# Fitting a nanobody to a pentatricopeptide repeat protein

A helical surface that mixes charged and oily side chains poses a double problem: a binder must cover the nonpolar patches while giving nearby polar groups partners to replace the water it displaces. The target here, a pentatricopeptide repeat-containing protein from flowering plants, presented such a surface to a nanobody. All structures, and all verdicts on whether binding rose, fell or held, were computed rather than measured.

Target sequence: MCSNWALEQGRWIHGFIEENNIRIYTVIGTTLVDMHAKCGCIDKSLGIFRRVEDGDTALWTTIVCGLAMNEQTNKALELFSEMLTVAVKPDDITLVGVLSACNHGGLVEEGRMYFHSMKKVYGIEPKI

Starting nanobody: EVQLVESGGGLVQAGGSLRLSCVASGITVDRRAFAWYRQPPGNERDWVATIVRAETGYADSVKGRFTVSRDNAKNTLYLQMNSLEPEDTATYYCWDLLKRIWGQGTLVTVSS

Predicted complex (target, then binder):
């Protein structure tokens, strides 16, 4: 659960960027996505995610895990599939997020499908 | 609107080969994540193979015998199945990971 202090810091940083028309770089964007997701502000997390150019595995993993944490199962799976389409390789943390989203959404068969296939394609062993 | 249609199944003798096709409409197969699954009679669907852009993965039971590929010009995915065994008898499905949709399936029967 996000503290009021952490949420206020995230809002200040986000507002500063917007007021000063500063491009969001991957490191700053990932931090803001994570902070907002942990505070339950998933729509803000998504907004920041969409503005980051050339997102890496860490950014994609953070938004997928954030969506899973906020019980946005369908959106988490949608973003995971997009991640694969744009050639950003998932890692073990990514798959933990995907499996978490599947568990929350009652998608047991789909979770099993992702686990088996991604393990073989990328050599990933998620720790659940 | 998005559809996947499998074809190429049939009866084949053990040791034989078949090539299954999965024709996509409403989406492109280029660079997308697709998987082949199979459902043996009276059993659950089992993962067979996945292709994500240029990366591929195979179930241990088919590795070295099956090859997944795509033909962007025909908007089609293929599953080349060689050295078929009776245990490969199943209905084969293709699955689009992005839209999370299945095809209707094509039956492969491998006789002794």
């Amino acid at each position: 659960m996000c503290s009021n202090w952490a949420l206020e810091q995230g809002r200040w940083i986000h507002g500063f960027i917007e007021e000063n028309n500063i491009r969001i770089y991957t490191v700053i964007g990932t931090t803001l996505v994570d902070m907002h997701a942990k505070c339950g502000c998933i729509d803000k997390s998504l907004g920041i995610f969409r503005r980051v150019e050339d997102g890496d595995t860490a950014l994609w993993t953070t938004i997928v895990c954030g969506l899973a944490m906020n019980e946005q199962t369908n959106k988490a799976l949608e973003l995971f599939s997009e991640m694969l389409t744009v050639a950003v390789k998932p890692d073990d943390i990514t798959l933990v997020g995907v499996l978490s989203a599947c568990n929350h959404g009652g998608l047991v068969e789909e979770g099993r499908m992702y686990f088996h296939s991604m393990k073989k394609v990328y050599g990933i062993e998620p720790k659940i | 609107e998005v559809q996947l249609v499998e074809s190429g199944g049939g009866l084949v003798q053990a040791g034989g080969s078949l090539r299954l096709s999965c024709v996509a409409s409403g989406i492109t197969v280029d660079r997308r994540a697709f998987a082949w699954y199979r459902q043996p009679p009276g059993n659950e669907r089992d993962w067979v193979a996945t292709i994500v852009r240029a990366e591929t993965g195979y179930a241990d039971s088919v590795k070295g015998r099956f090859t997944v590929s795509r033909d962007n010009a025909k908007n089609t995915l293929y599953l080349q199945m060689n050295s078929l065994e009776p245990e490969d008898t199943a209905t084969y499905y293709c699955w689009d990971l992005l839209k999370r949709i299945w095809g209707q399936g094509t039956l492969v029967t491998v006789s002794s």

Numbering is sequential along each chain, without an antibody scheme. Every substitution was made in the nanobody, on the best design so far, called the template.

## CDR3 and the target's glutamates

Arg100→Gly, in CDR3, lowered predicted affinity. The arginine had hydrogen-bonded to the target's Asn74, lain against Leu77 and formed a salt bridge with Glu110. Glycine has no side chain for any of these jobs, which probably explains why the variant could not be placed reliably.

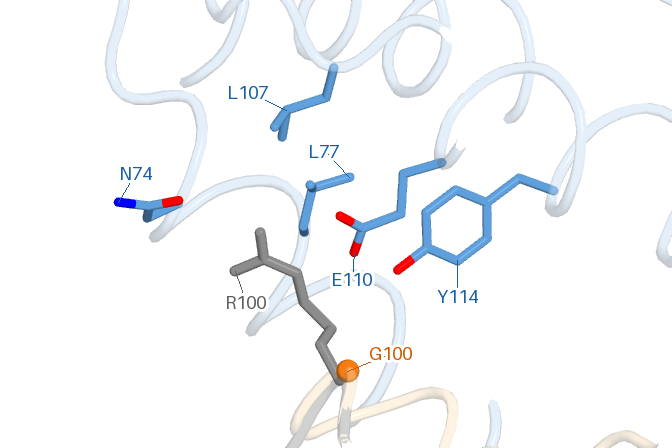
Arg100→Gly, laid onto the template's pose near target Asn74, Leu77 and Glu110, with the old side chain gray, the new residue orange and target residues blue. In every panel, a dashed line is a polar contact in that particular model; the description keeps to bonds found in a majority of the models.

Leu98→Tyr, also in CDR3, was predicted to bind far more tightly. Leucine had touched only the target's Ser81, whereas tyrosine spread across Glu78, Ser81 and Glu82. A backbone hydrogen bond to Ser81 now came from position 98 instead of 97. A longer side chain with a polar tip plausibly suited this acidic surface, and the variant became the template.

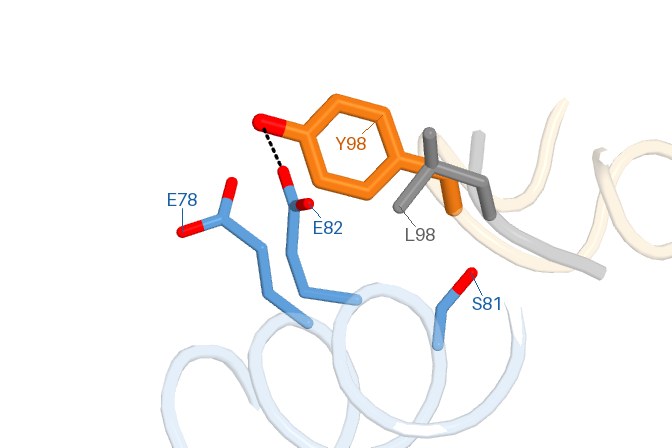
Leu98→Tyr beside target Glu78, Ser81 and Glu82.

Gly57→Asn, Leu97→Met and Tyr98→Arg together were strongly disfavored by the calculation. In the template, Gly57 of CDR2 grazed the target's Lys120 and Val121, Leu97 rested on Met113 and Tyr114, and Tyr98 covered the acidic patch. No dependable complex emerged, so the loss could not be traced to one substitution.

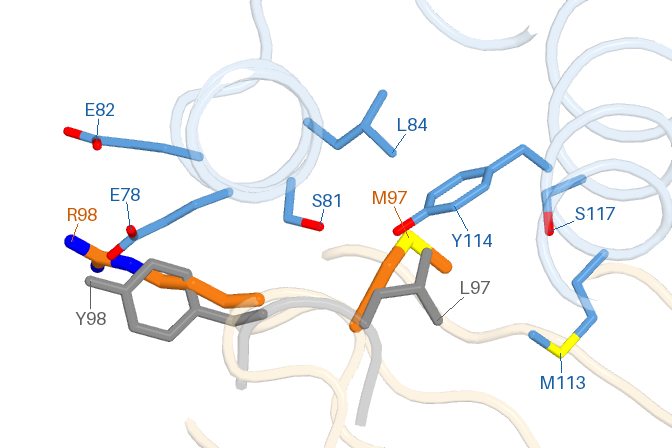
Tyr98→Arg and Leu97→Met near target Glu78, Ser81, Glu82, Met113 and Tyr114.

## CDR2 and the region around Leu84 and Thr85

Arg53→Ile gave a poorer predicted binder. This CDR2 arginine had hydrogen-bonded to the backbone of the target's Thr85 and leaned on Ala87. Isoleucine touched both residues, but its side chain cannot donate a hydrogen bond. Although the nanobody's Arg31 took over the bond to Thr85, Tyr98 lost its backbone bond to Ser81, and the rearrangement apparently fell short.

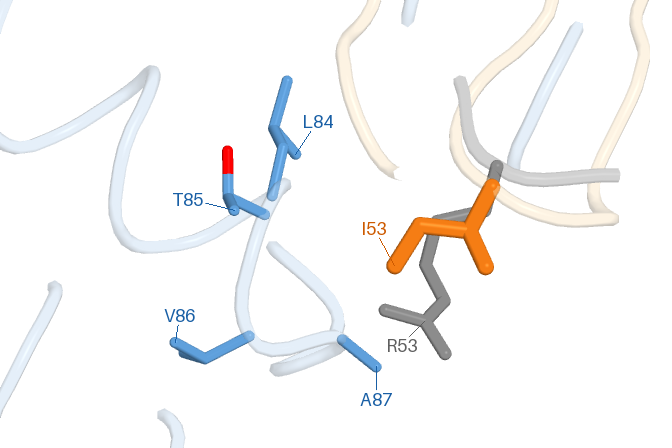
Arg53→Ile beside target Thr85 and Ala87.

Predicted affinity fell sharply with Arg32→Val, Arg53→Lys and Tyr98→Arg. Arg32, in CDR1, had only brushed the target's Thr85, but the other substitutions replaced the side chains at the Thr85 backbone and the acidic patch. The binding geometry became uncertain, leaving their separate effects unknown.

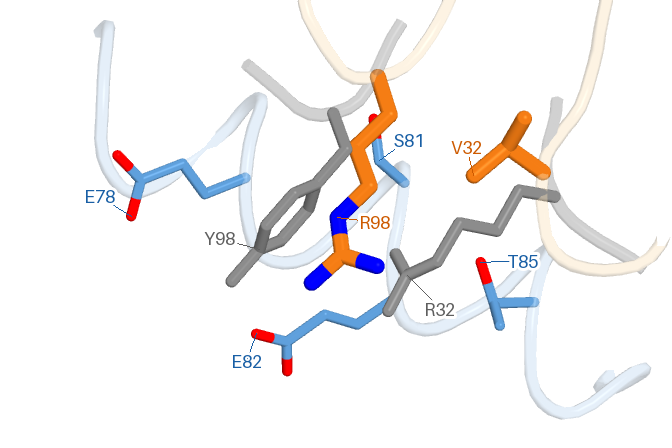
Tyr98→Arg and Arg32→Val near target Glu78, Ser81, Glu82 and Thr85.

The calculation favored Val52→Ile, in CDR2. Valine had reached only the target's Leu84; isoleucine kept that contact and extended to Val121 and Tyr122. Its extra carbon seemingly filled this hydrophobic cluster better, and the substitution was carried forward.

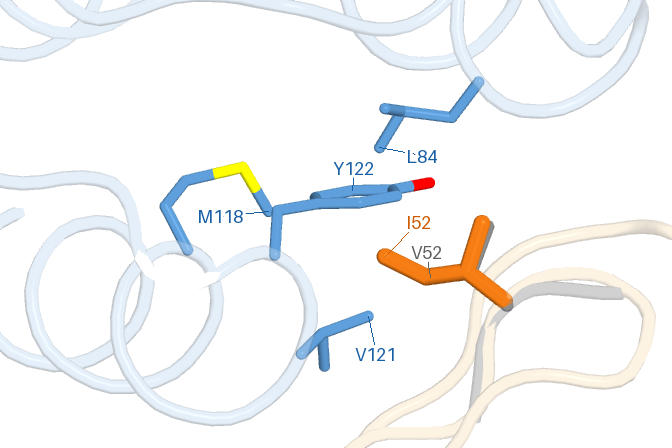
Val52→Ile among target Leu84, Val121 and Tyr122.

## The surfaces around Glu82 and Glu110

Tyr98→Lys left predicted affinity about the same. Tyrosine's packing and its hydrogen bonds to the target's Ser81 and, in this template, Glu82 gave way to a salt bridge with Glu82. The nanobody's neighboring Lys99 also lost its salt bridge to Glu78. The new charge pair may have offset these losses, suggesting that a ring was not essential here. The template kept tyrosine.

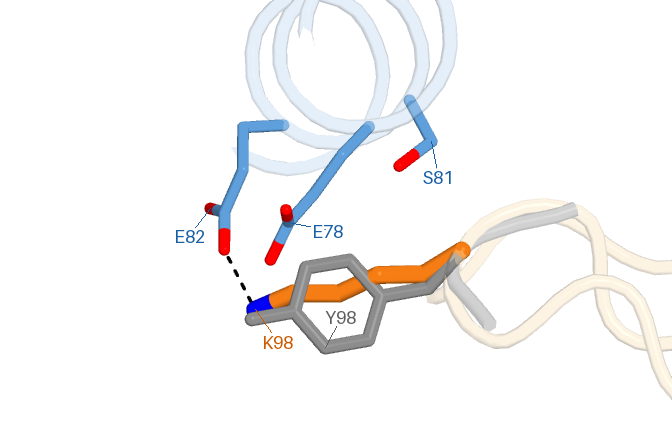
Tyr98→Lys beside target Glu78, Ser81 and Glu82.

Arg31→Asn, Trp95→Thr and Arg100→Lys produced a much poorer predicted binder. Arg31 of CDR1 had scarcely met the target, but Trp95 of CDR3 had covered Glu110 and Met113, and Arg100 had linked Asn74 with Glu110. Losing the large ring and the guanidinium group could each have mattered, though no trustworthy pose was available to tell.

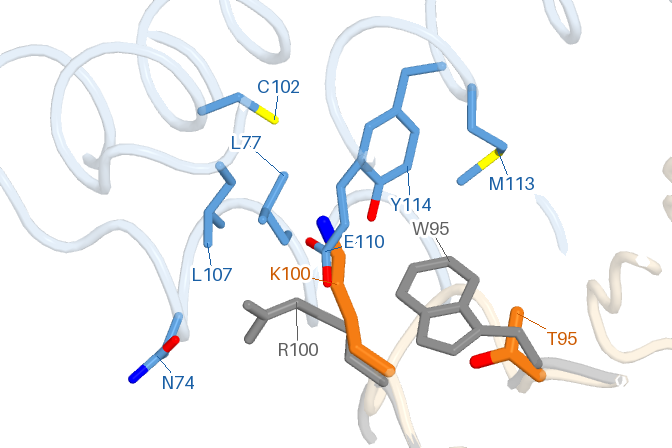
Arg100→Lys and Trp95→Thr, laid onto the template's pose near target Asn74, Leu77, Glu110 and Met113.

## Contacts at Thr85 and Asn74

With Arg53→Tyr, the nanobody was predicted to bind far more weakly. The arginine's bond to the target's Thr85 backbone and its contact with Ala87 had no clear replacement, as the complex could not be modelled reliably. A rigid ring may be unable to present a donor where the flexible arginine did.

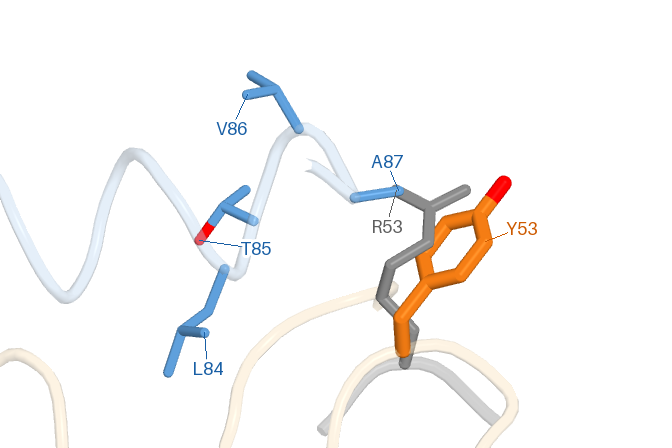
Arg53→Tyr near target Thr85 and Ala87.

Combining Ile52→Val, Arg53→Tyr and Tyr98→Gly made predicted affinity much lower. Valine withdrew from the target's Val121 and Tyr122, Tyr53 met Ala87 without bonding to Thr85, and glycine hardly touched the helix around Ser81. Framework contacts with Glu109 also disappeared. The cost was plausibly shared among these sites.

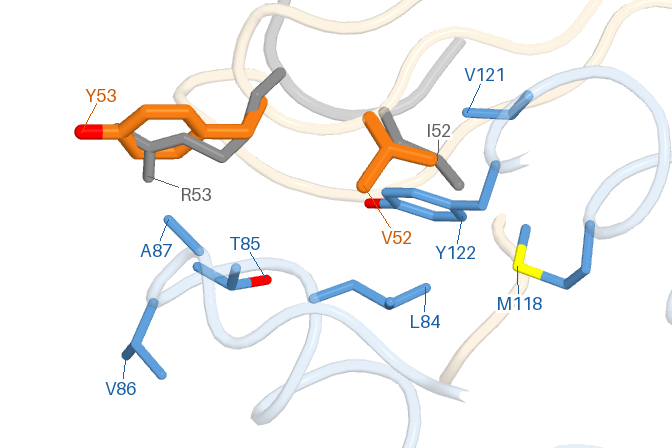
Ile52→Val and Arg53→Tyr near target Leu84, Thr85, Ala87, Val121 and Tyr122.

Arg100→Asn was heavily disfavored by the calculation and yielded no convincing pose. Asparagine is polar but short and neutral, so it probably could not span the target's Asn74, Leu77 and Glu110 as arginine had. As with glycine, the salt bridge was impossible.

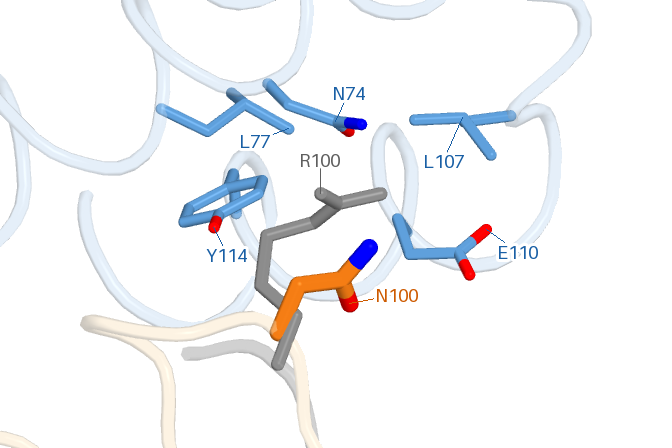
Arg100→Asn near target Asn74, Leu77 and Glu110.

Arg53→Lys gave a far poorer predicted binder. Lysine kept the charge and the contact with the target's Ala87, but missed the Thr85 backbone. Elsewhere, the nanobody's Tyr37 and Arg45 lost Glu109, and Lys99 lost Glu78. Arginine's reach and hydrogen-bonding geometry thus seemed to matter beyond its charge, although the contacts did not clearly explain why isoleucine had cost less.

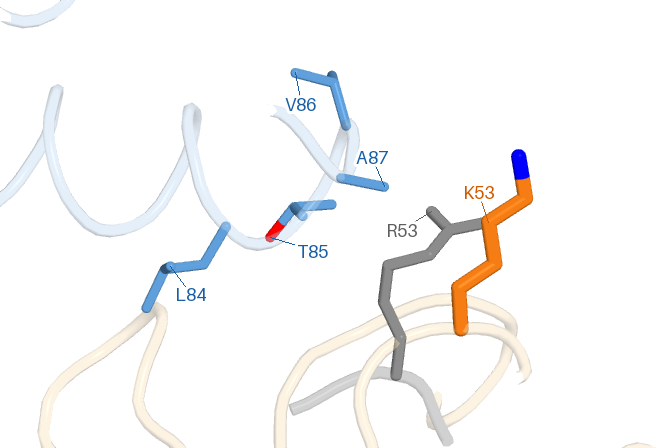
Arg53→Lys beside target Thr85 and Ala87.

## The Met113 patch and its surroundings

Thr28→Ser, Tyr58→Phe and Leu97→Phe together raised predicted affinity. Position 28, in CDR1, made no lasting target contact, and position 58, in CDR2, only skimmed Lys120 before and after. Phe97 retained leucine's contacts with the target's Met113 and Tyr114 and added Leu84. Fuller hydrophobic packing was a plausible cause, but no variant isolated it. All three substitutions entered the template.

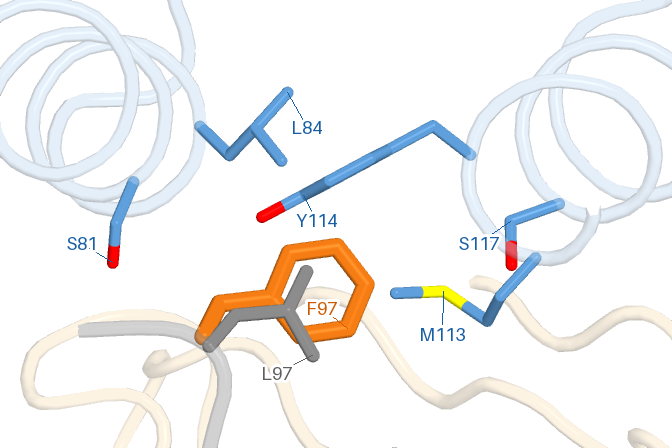
Leu97→Phe among target Leu84, Met113 and Tyr114.

The variant carrying Arg32→Ser, Phe58→Leu and Tyr98→Asn was predicted to bind more weakly. Arg32 had by now formed a salt bridge with the target's Glu82, which serine lost. Asn98 hydrogen-bonded to Ser81 but gave up tyrosine's packing, and Lys99 parted from Glu78, while position 58 stayed marginal. Poorer coverage of the acidic patch was a likely explanation.

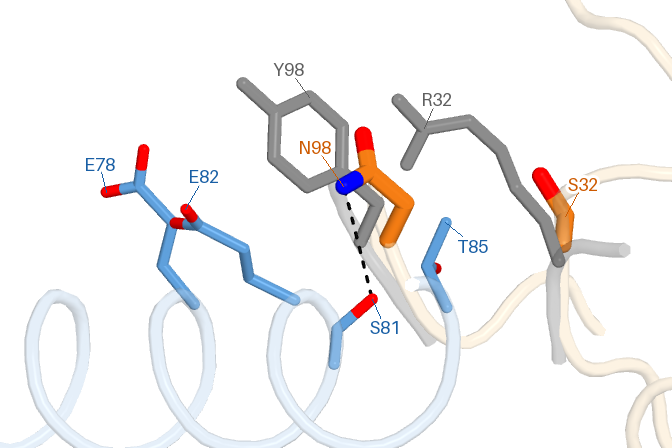
Tyr98→Asn and Arg32→Ser near target Glu78, Ser81, Glu82 and Thr85.

Predicted affinity was far lower after Ala35→Gly, Ile52→His and Tyr98→Leu. These removed a CDR1 methyl group from the target's Met113, put a polar ring where isoleucine had met Leu84, Val121 and Tyr122, and reversed the earlier gain at position 98. Without a credible complex, their contributions could not be separated.

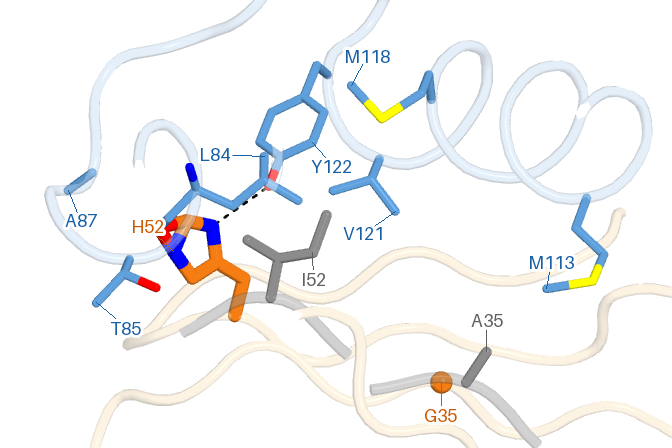
Ile52→His and Ala35→Gly near target Leu84, Met113, Val121 and Tyr122.

Arg32→Thr, Gly57→Tyr and Phe58→Trp were, as a set, strongly disfavored by the calculation. Threonine lost the salt bridge to the target's Glu82, Tyr57 gained packing on Val121, and Trp58 remained at the fringe of Lys120. The nanobody's Ala35 left Met113, and Tyr37 and Arg45 stopped packing against Glu109. The added bulk may have shifted the binder, but no substitution could be singled out.

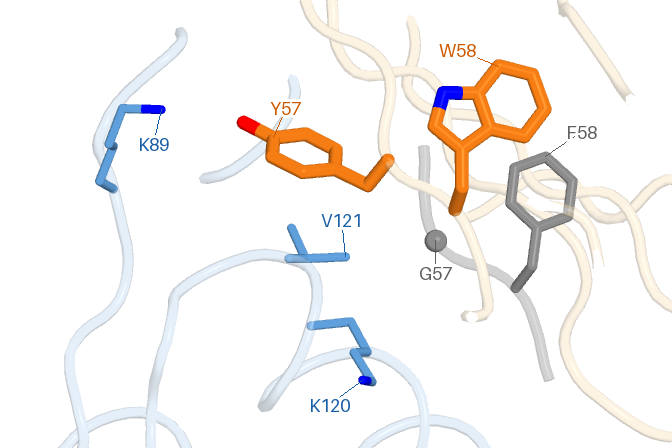
Gly57→Tyr and Phe58→Trp near target Lys120 and Val121.

## The whole interface

The best design carried Thr28→Ser, Val52→Ile, Tyr58→Phe, Leu97→Phe and Leu98→Tyr. It was a far better predicted binder than the starting nanobody, with a confidently modelled interface.

Final nanobody: EVQLVESGGGLVQAGGSLRLSCVASGISVDRRAFAWYRQPPGNERDWVATIIRAETGFADSVKGRFTVSRDNAKNTLYLQMNSLEPEDTATYYCWDFYKRIWGQGTLVTVSS

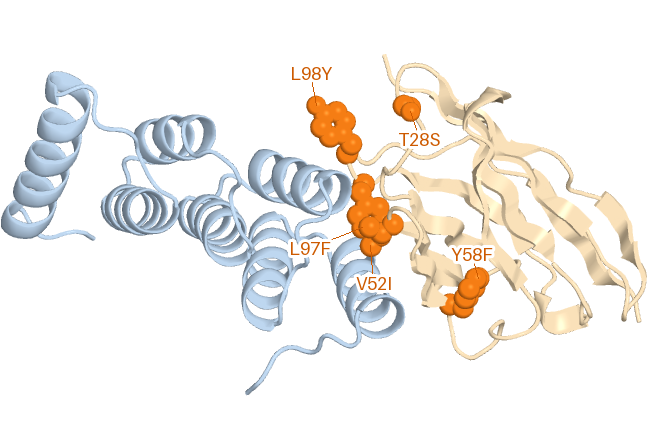
The final complex, with the target pale blue, the nanobody pale orange and side chains that differ from the start shown as orange spheres.

The predictions favored a hydrophobic center with polar partners around it. The nanobody's Ile52 suited the target's Leu84, Val121 and Tyr122, while Trp95 and Phe97 covered Met113 and Tyr114, although neither ring was tested alone. Position 98 did best with a long, polar-tipped side chain reaching Glu82, either tyrosine or lysine.

At the rim, the calculation favored arginine at 53, for the target's Thr85 backbone, and at 100, for Asn74 and Glu110. The final model also paired the nanobody's Arg32, Glu44, Arg45, Asp60 and Lys99 with the target's Glu82, Arg112, Glu109, Lys120 and Glu78, respectively, and laid framework Tyr37 and Trp47 along the Met113 helix.

The predictions argued most clearly against replacing Arg53, even with lysine, or Arg100. More tentatively, because the evidence came from combined substitutions, they disfavored short side chains or arginine at 98, a polar residue at 52, loss of Arg32 and added bulk at 57 and 58.